Interviewer: The target is a DUF6894 domain-containing protein from Sphingomonadales: MMPAFYFHLRGDEYHVPDLTGQEWPDEMEARREAERLAAELVDTARLAGGLPRGGTIEVLDADQRPILTLPLQSGERK

The starting nanobody, numbered sequentially, is: QVQLQESGGGLVQAGGSLRLSCTYSGQTSSIFFLGWFRQAPGKERETVATINGFNGKTQYADAVKGRFTISRDNAKDTVYLEMNSLKPEDTAVYYCASLVITSVRNRTTNWGQGTQVTVSS

The two are predicted to dock like this:
């Protein structure tokens, strides 16, 4: 049974929890999935001028241990 | 899902004003952005103005800054575009749209049917 990972979308003014999770062989594969999801979210929001500032994907394992916090807008904050 | 319906388009002389309305319904608590977009013949659809679903901050395309105003009335579930100092270049079909995100894997852009704005010289 592969471990489950949970990919929460968080921002200063919003929180979109991942109640389902996804099974991946290890943390490296979960990280790759987080990077893919981040790229898709940014691309989806492009017409709206990008996602609201402060957005992240927070990846947790099944024990609620943080694995990764991935910012959704690459580069530097102003 | 969010359903959107535009109204208020029409024919107007250059220098004139027009107000577009868009009513929305459905899963409105998950709206990240509401916005107005336009597509002129032979051109790609472009962003005109957006309003952040959470804090109400607005953004405008450079071509419309100072002339157009986006606003939202949550009591009426309506977003507006007030267009002043209209130019023939503003002629397009105007669309209301919403970006809804319910999970990292479930993202939907919902579009209205569009309303024609024609600005004559």
């Amino acid at each position: 049974m592969m471990p489950a990972f949970y990919f929460h979308l968080r921002g200063d003014e919003y929180h979109v929890p991942d109640l389902t999770g996804q099974e991946w062989p290890d943390e490296m594969e979960a990280r790759r999935e987080a990077e893919r999801l981040a790229a898709e979210l940014v691309d989806t929001a492009r017409l709206a001028g990008g996602l609201p500032r402060g957005g992240t994907i927070e990846v947790l394992d099944a024990d609620q241990r943080p694995i990764l916090t991935l910012p959704l807008q690459s580069g530097e904050r102003k | 899902q969010v359903q959107l319906q535009e109204s208020g388009g029409g024919l107007v002389q250059a220098g004139g004003s027009l107000r577009l309305s868009c009513t929305y319904s459905g899963q409105t608590s998950s709206i990240f952005f509401l916005g107005w977009f336009r597509q002129a013949p032979g051109k790609e659809r472009e962003t005109v103005a957006t309003i952040n679903g959470f804090n109400g901050k607005t953004q405008y395309a450079d071509a419309v800054k100072g002339r157009f105003t986006i606003s939202r009335d949550n009591a009426k579930d309506t977003v507006y575009l007030e267009m002043n100092s209209l130019k023939p270049e503003d002629t397009a079909v105007y669309y209301c749209a919403s970006l809804v995100i319910t999970s990292v894997r479930n993202r939907t852009t919902n579009w209205g049917q569009g309303t024609q704005v024609t600005v004559s010289s």

Designer: Every structure and binding effect here is computed from modelled interfaces, not measured.

Interviewer: The binder's Arg105, in CDR3, forms a salt bridge with target Asp18 and a hydrogen bond with Gln22. Suppose Arg105→Tyr were introduced. What would happen to binding?

Designer: It would likely improve, making this the incumbent. Tyrosine hydrogen-bonds to Asp18 and rests against Asp18, Gln22 and Leu37. The ring probably adds nonpolar contact while the hydroxyl still satisfies the acid.

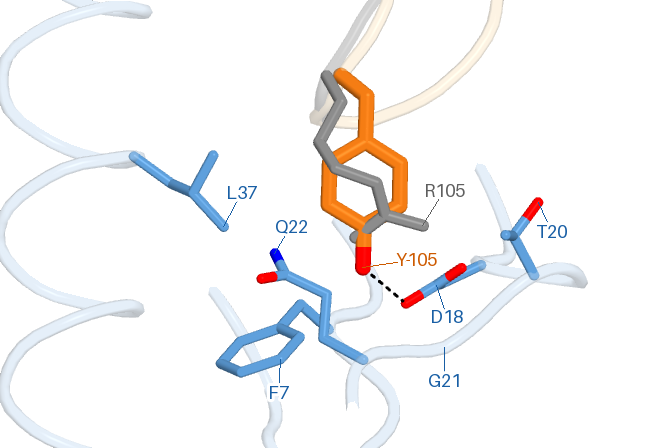
Arg105→Tyr near target Asp18, Gln22 and Leu37, with the old side chain gray, the new orange and target residues blue. Only one of the repeated predictions is pictured each time, with dashes for its possible hydrogen bonds; a bond that most other predictions lack is treated as absent in the text.

Interviewer: In CDR2, Asn55 hydrogen-bonds to target Glu13. Can Asn55→Lys be regarded as beneficial?

Designer: No, it is predicted to be inconsequential, so asparagine stays. Lysine makes a salt bridge and a backbone hydrogen bond with Glu13, but the charge pair may only repay the cost of shedding water.

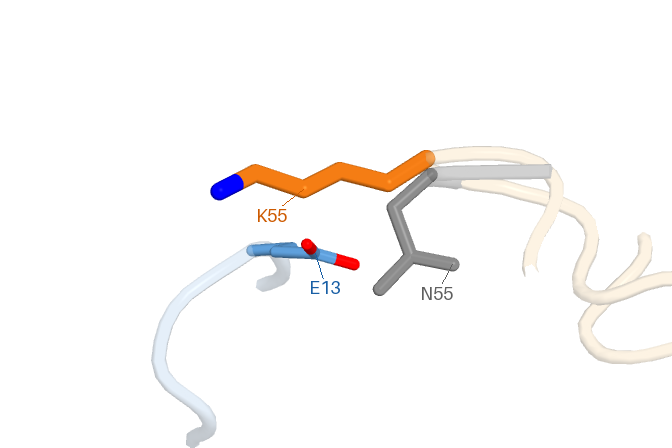
Asn55→Lys beside target Glu13.

Interviewer: Phe33 in CDR1 contacts target Ala48, Gly50, Leu51 and Pro52. In CDR2, Thr50 touches Ala48, and Gln59 grazes Gly49, Gly75 and Glu76. What consequence does Phe33→Tyr/Thr50→Leu/Gln59→Arg have?

Designer: Predicted binding becomes stronger, and all three join the incumbent. Tyr33 adds a hydrogen bond to Glu76, Leu50 keeps contact with Ala48, and Arg59 hydrogen-bonds to the backbone of Ala48 and Gly75. The added bonds plausibly help, though this round cannot apportion credit.

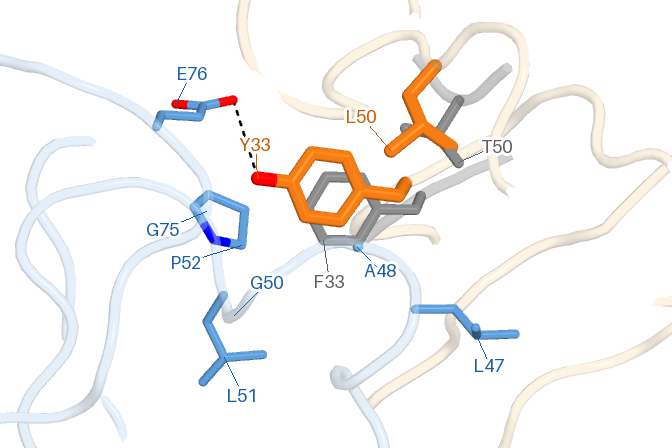
Phe33→Tyr and Thr50→Leu near target Ala48, Leu51, Pro52 and Glu76.

Interviewer: Arg107 in CDR3 lies along the target's helical Glu40, Leu41 and Thr44, with a salt bridge to Glu40. Tell me plainly whether Arg107→Gln helps or harms.

Designer: Neither, really, in the prediction, so arginine remains. Glutamine loses Glu40 but keeps Leu41 and Thr44, suggesting the salt bridge is dispensable.

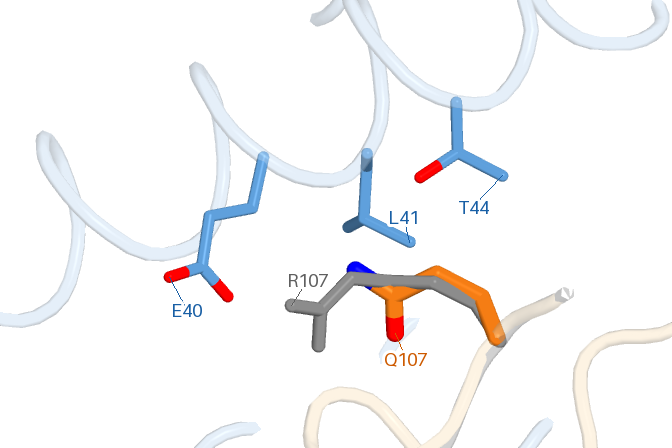
Arg107→Gln beside target Glu40, Leu41 and Thr44.

Interviewer: Suppose Arg107→Phe were introduced against those same residues. What would happen?

Designer: Binding would probably weaken greatly. The ring touches all three but offers Glu40 no polar partner. Elsewhere, the binder's Thr47 and Arg59 lose hydrogen bonds to the backbone of target Leu47 and Ala48, respectively. A rigid, nonpolar ring may sit poorly here.

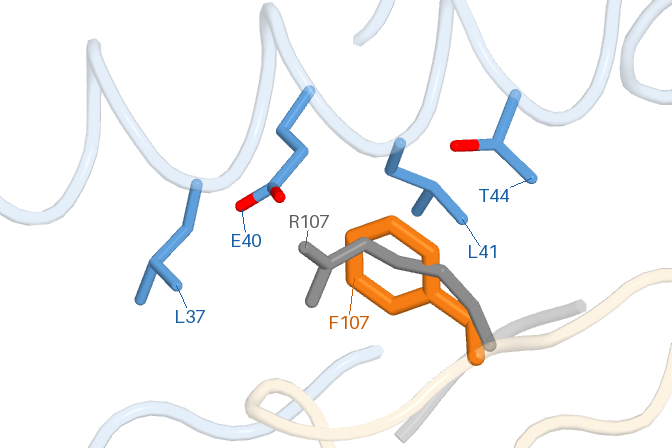
Arg107→Phe near target Glu40, Leu41 and Thr44.

Interviewer: Phe54 in CDR2 rests against target Tyr14. Can Phe54→Tyr be regarded as beneficial?

Designer: No, it is predicted to be detrimental. The Tyr14 contact persists, but the hydroxyl finds no hydrogen bond to the target, and the binder's Phe32 slips from target Leu9 and Val16 toward Leu51. That rearrangement may be the cost.

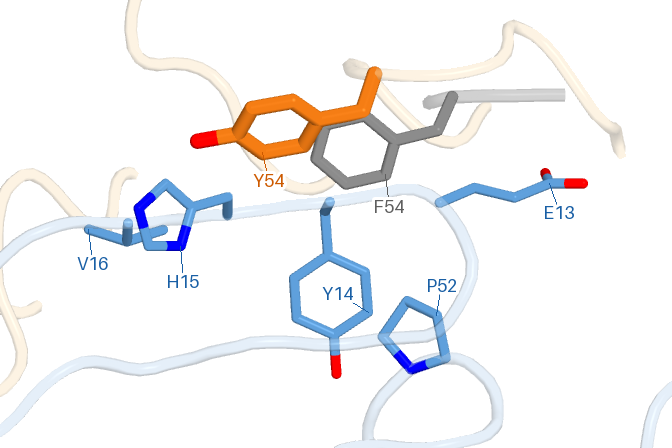
Phe54→Tyr near target Tyr14, Val16 and Pro52.

Interviewer: Asn55 bonds to target Glu13. In CDR3, Ser103 skims target Val16, and Val104 nestles against Phe7, Leu9 and Leu37. What consequence does Asn55→Arg/Ser103→Phe/Val104→Tyr have?

Designer: Predicted binding becomes far weaker, with no reliable placement of the binder from which to read contacts. Adjacent aromatic rings could crowd the patch that valine fits, but no substitution can be singled out.

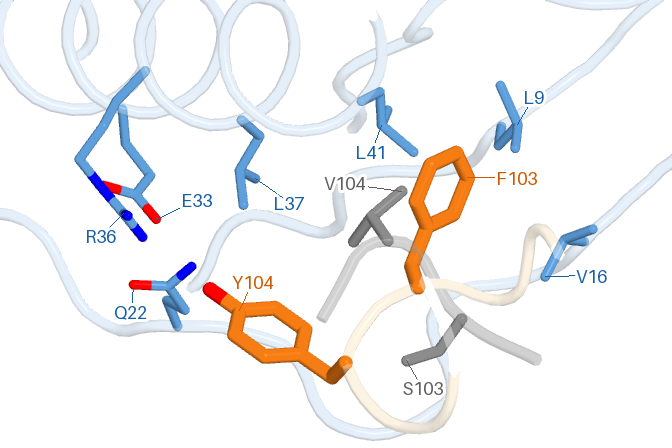
Val104→Tyr and Ser103→Phe laid onto the earlier design's pose, near target Leu9, Val16 and Leu37.

Interviewer: Tyr33 and Tyr105 hydrogen-bond to target Glu76 and Asp18, respectively, while Leu50 touches Ala48. Does Tyr33→Phe/Leu50→Ala/Tyr105→Phe help or harm?

Designer: It harms predicted binding badly. Both hydrogen bonds vanish. Phe33 keeps only Ala48, which Ala50 also touches, and Phe105 meets target Phe7, Gln22, Glu33 and Leu37. The missing hydroxyls are plausible causes, though the effects are entangled.

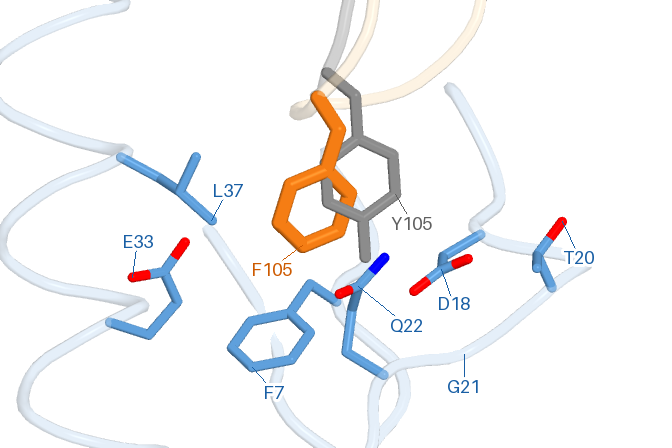
Tyr105→Phe near target Phe7, Asp18, Gln22 and Leu37.

Interviewer: Leu99 in CDR3 sits against target Thr44 and Ala45. Suppose Leu99→Thr were introduced?

Designer: Binding would probably weaken sharply. Threonine only brushes Thr44, and the binder's Phe32 loses target Leu9 and Val16. The shorter, more polar side chain seems unable to fill the space against the helix.

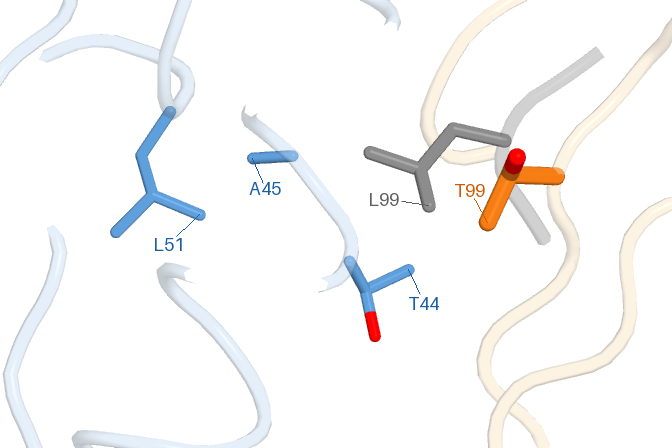
Leu99→Thr near target Thr44, Ala45 and Leu51.

Interviewer: Thr109 in CDR3 hydrogen-bonds to the backbone of target Thr44. Can Thr109→Met be regarded as beneficial?

Designer: Yes, it is predicted to be beneficial and joins the incumbent. Methionine gives up that bond and only grazes Thr44 and Ala48, while the binder's framework Arg45 gains contact with target Leu47. These contacts don't clearly explain the gain.

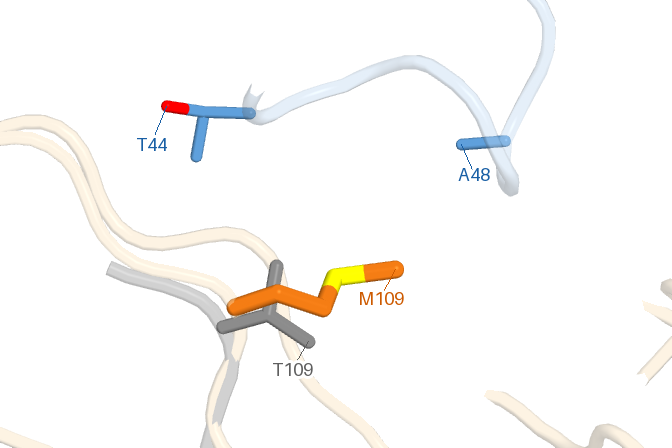
Thr109→Met beside target Thr44 and Ala48.

Interviewer: Tyr33 contacts target Ala48, Leu51 and Pro52 and hydrogen-bonds to Glu76. What consequence does Tyr33→His have?

Designer: Modelled binding becomes much weaker. Histidine bonds to the backbone of Ala48 and Gly50 and still touches Pro52 and Glu76, but loses Leu51 and the hydrogen bond to Glu76. The smaller ring apparently cannot combine tyrosine's reach and nonpolar coverage.

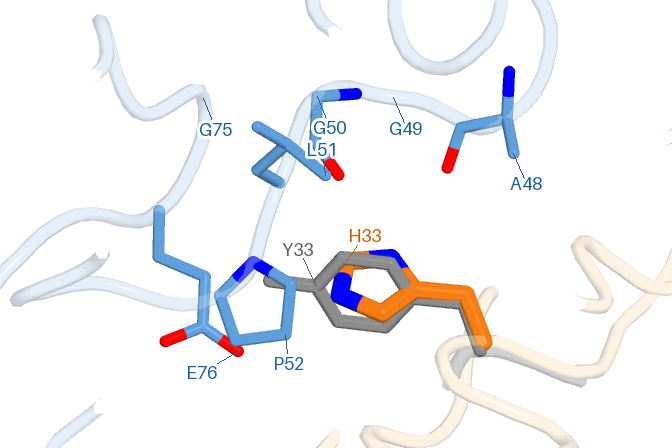
Tyr33→His near target Ala48, Gly50, Pro52 and Glu76.

Interviewer: Back to Leu99, against target Thr44 and Ala45. Tell me whether Leu99→Asn helps or harms.

Designer: The prediction is severe harm. Asparagine scarcely reaches Thr44, and the binder's Tyr33 loses its bond to target Glu76. With the threonine result, this suggests the position needs hydrophobic bulk.

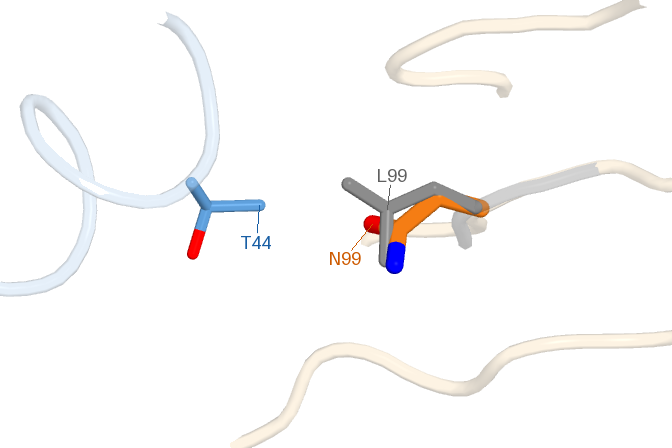
Leu99→Asn beside target Thr44, with the old binder laid onto the new pose.

Interviewer: Suppose Tyr33→Phe were introduced alone, removing the hydroxyl that bonds to target Glu76. What would happen?

Designer: Binding would likely fall a long way. The ring keeps Ala48, Leu51 and Pro52 but loses Glu76 entirely. Since only the hydroxyl differs, this supports its importance in the incumbent.

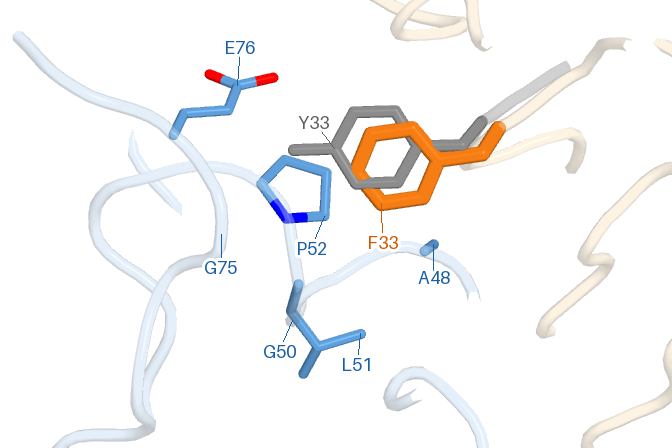
Tyr33→Phe near target Ala48, Leu51, Pro52 and Glu76.

Interviewer: Phe32 in CDR1 contacts target Leu9, Tyr14, Val16 and Pro52, while Tyr105 engages Asp18 and Arg107 pairs with Glu40. Can Phe32→Leu/Tyr105→Leu/Arg107→Lys be regarded as beneficial?

Designer: No, it is predicted to be highly detrimental, and the binder shifts position. Leu32 merely skims target Leu51, Leu105 keeps Gln22 and Leu37 but loses Asp18, and Lys107 retains the salt bridge. Losing both rings may loosen the fit, though neither is tested alone.

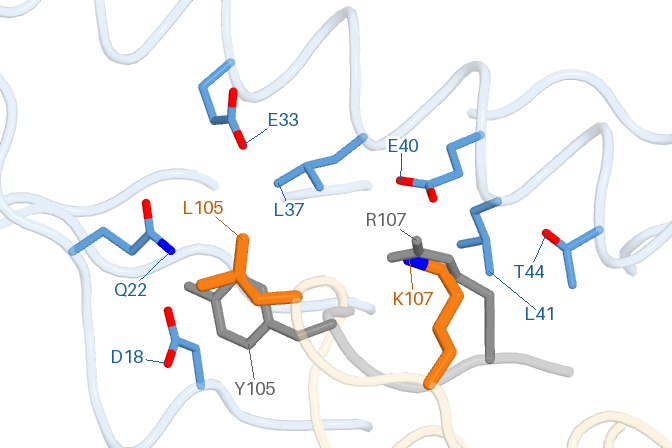
Tyr105→Leu and Arg107→Lys near target Asp18, Gln22, Leu37 and Glu40.

Interviewer: Leu50 touches target Ala48, Phe54 touches Tyr14, and Arg59 bonds to the backbone of Ala48 and Gly75. What consequence does Leu50→Met/Phe54→Arg/Arg59→Tyr have?

Designer: Computed binding becomes far weaker. Met50 and Arg54 keep their predecessors' partners, but Tyr59 makes neither backbone bond. The binder's Phe32 also loses target Leu9 and Val16, and Tyr33 its bond to Glu76. Any of these losses could contribute.

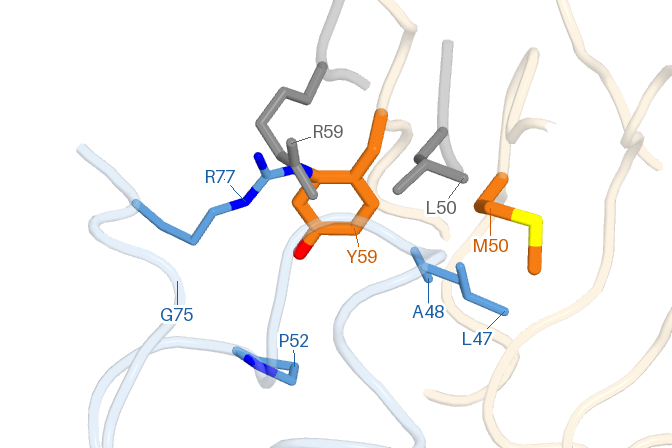
Arg59→Tyr and Leu50→Met near target Leu47, Ala48 and Gly75.

Interviewer: Val104 contacts target Phe7, Leu9 and Leu37, Tyr105 bonds to Asp18, and Thr108 in CDR3 grazes Thr44. Does Val104→Glu/Tyr105→Phe/Thr108→His help or harm?

Designer: It harms predicted binding greatly, leaving no trustworthy model of the complex. Burying a charge among hydrophobic residues is usually costly, so Glu104 is a suspect, but the other substitutions may share the blame.

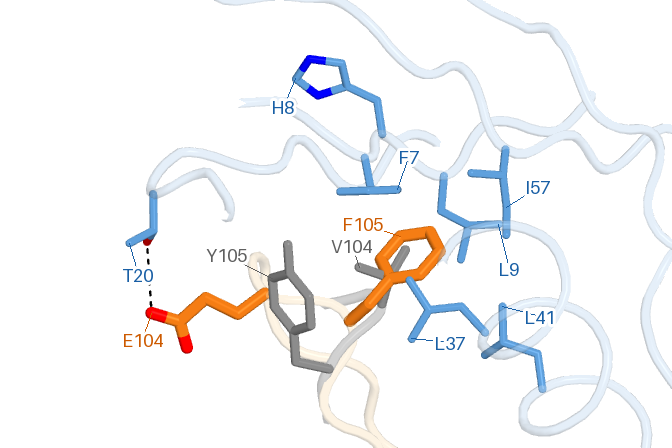
Tyr105→Phe and Val104→Glu near target Phe7, Leu9 and Leu37.

Interviewer: Suppose Arg107→Leu were introduced, where arginine meets target Glu40, Leu41 and Thr44. What would happen?

Designer: Binding would probably weaken greatly. Leucine keeps Leu41 and Thr44, just as glutamine did, so its own contacts don't explain the difference. With phenylalanine also faring poorly, I infer that this position prefers a flexible side chain with a polar tip.

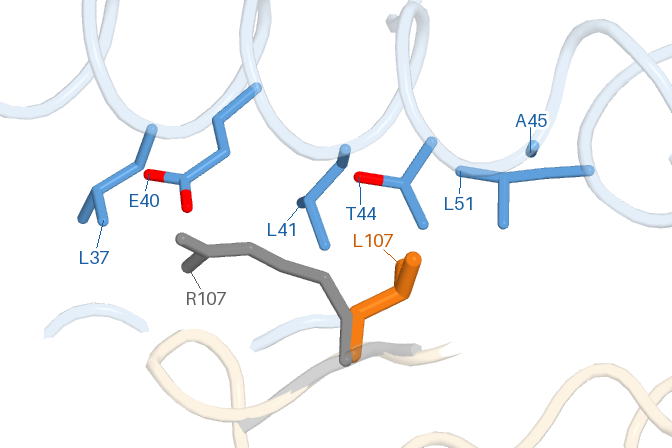
Arg107→Leu near target Glu40, Leu41 and Thr44.

Interviewer: Which design is best overall?

Designer: The incumbent carrying Phe33→Tyr/Thr50→Leu/Gln59→Arg/Arg105→Tyr/Thr109→Met. Its modelled interface is confident, and it is predicted to bind far better than the start.

Its sequence is: QVQLQESGGGLVQAGGSLRLSCTYSGQTSSIFYLGWFRQAPGKERETVALINGFNGKTRYADAVKGRFTISRDNAKDTVYLEMNSLKPEDTAVYYCASLVITSVYNRTMNWGQGTQVTVSS

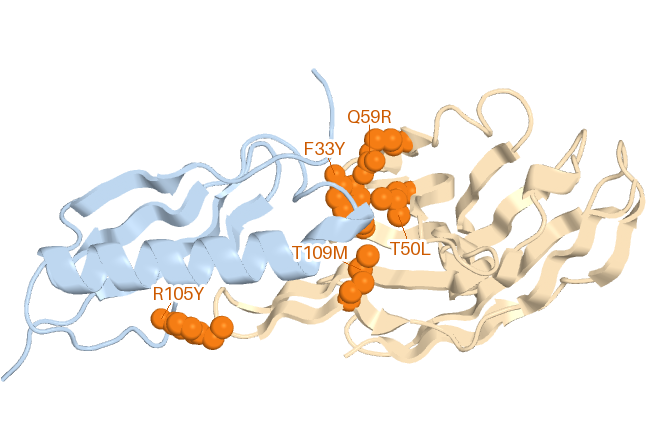
The final complex, with the target pale blue, the binder pale orange and side chains that differ from the start as orange spheres.

Interviewer: What does this target want from a binder?

Designer: The predictions favor hydrophobic contact supported by well-placed hydrogen bonds. They favor tyrosines at binder positions 33 and 105, whose rings cover nonpolar surface while their hydroxyls reach target Glu76 and Asp18. They also favor leucine at 99 against target Thr44 and Ala45, phenylalanine at 54 against Tyr14, a flexible polar residue at 107 and, for unclear reasons, methionine at 109.

Evidence from combined substitutions is less certain, but supports keeping the binder's Phe32 and Val104 on the hydrophobic patch around target Leu9, and its Leu50 and Arg59 beside target Ala48.

The predictions argue against shorter polar residues at binder position 99, nonpolar ones at 107, a hydroxyl at 54, replacing Tyr33 and, tentatively, bulk or charge at 104. Salt bridges alone seem to offer little: gaining one at 55 or losing one at 107 can leave predicted binding about the same.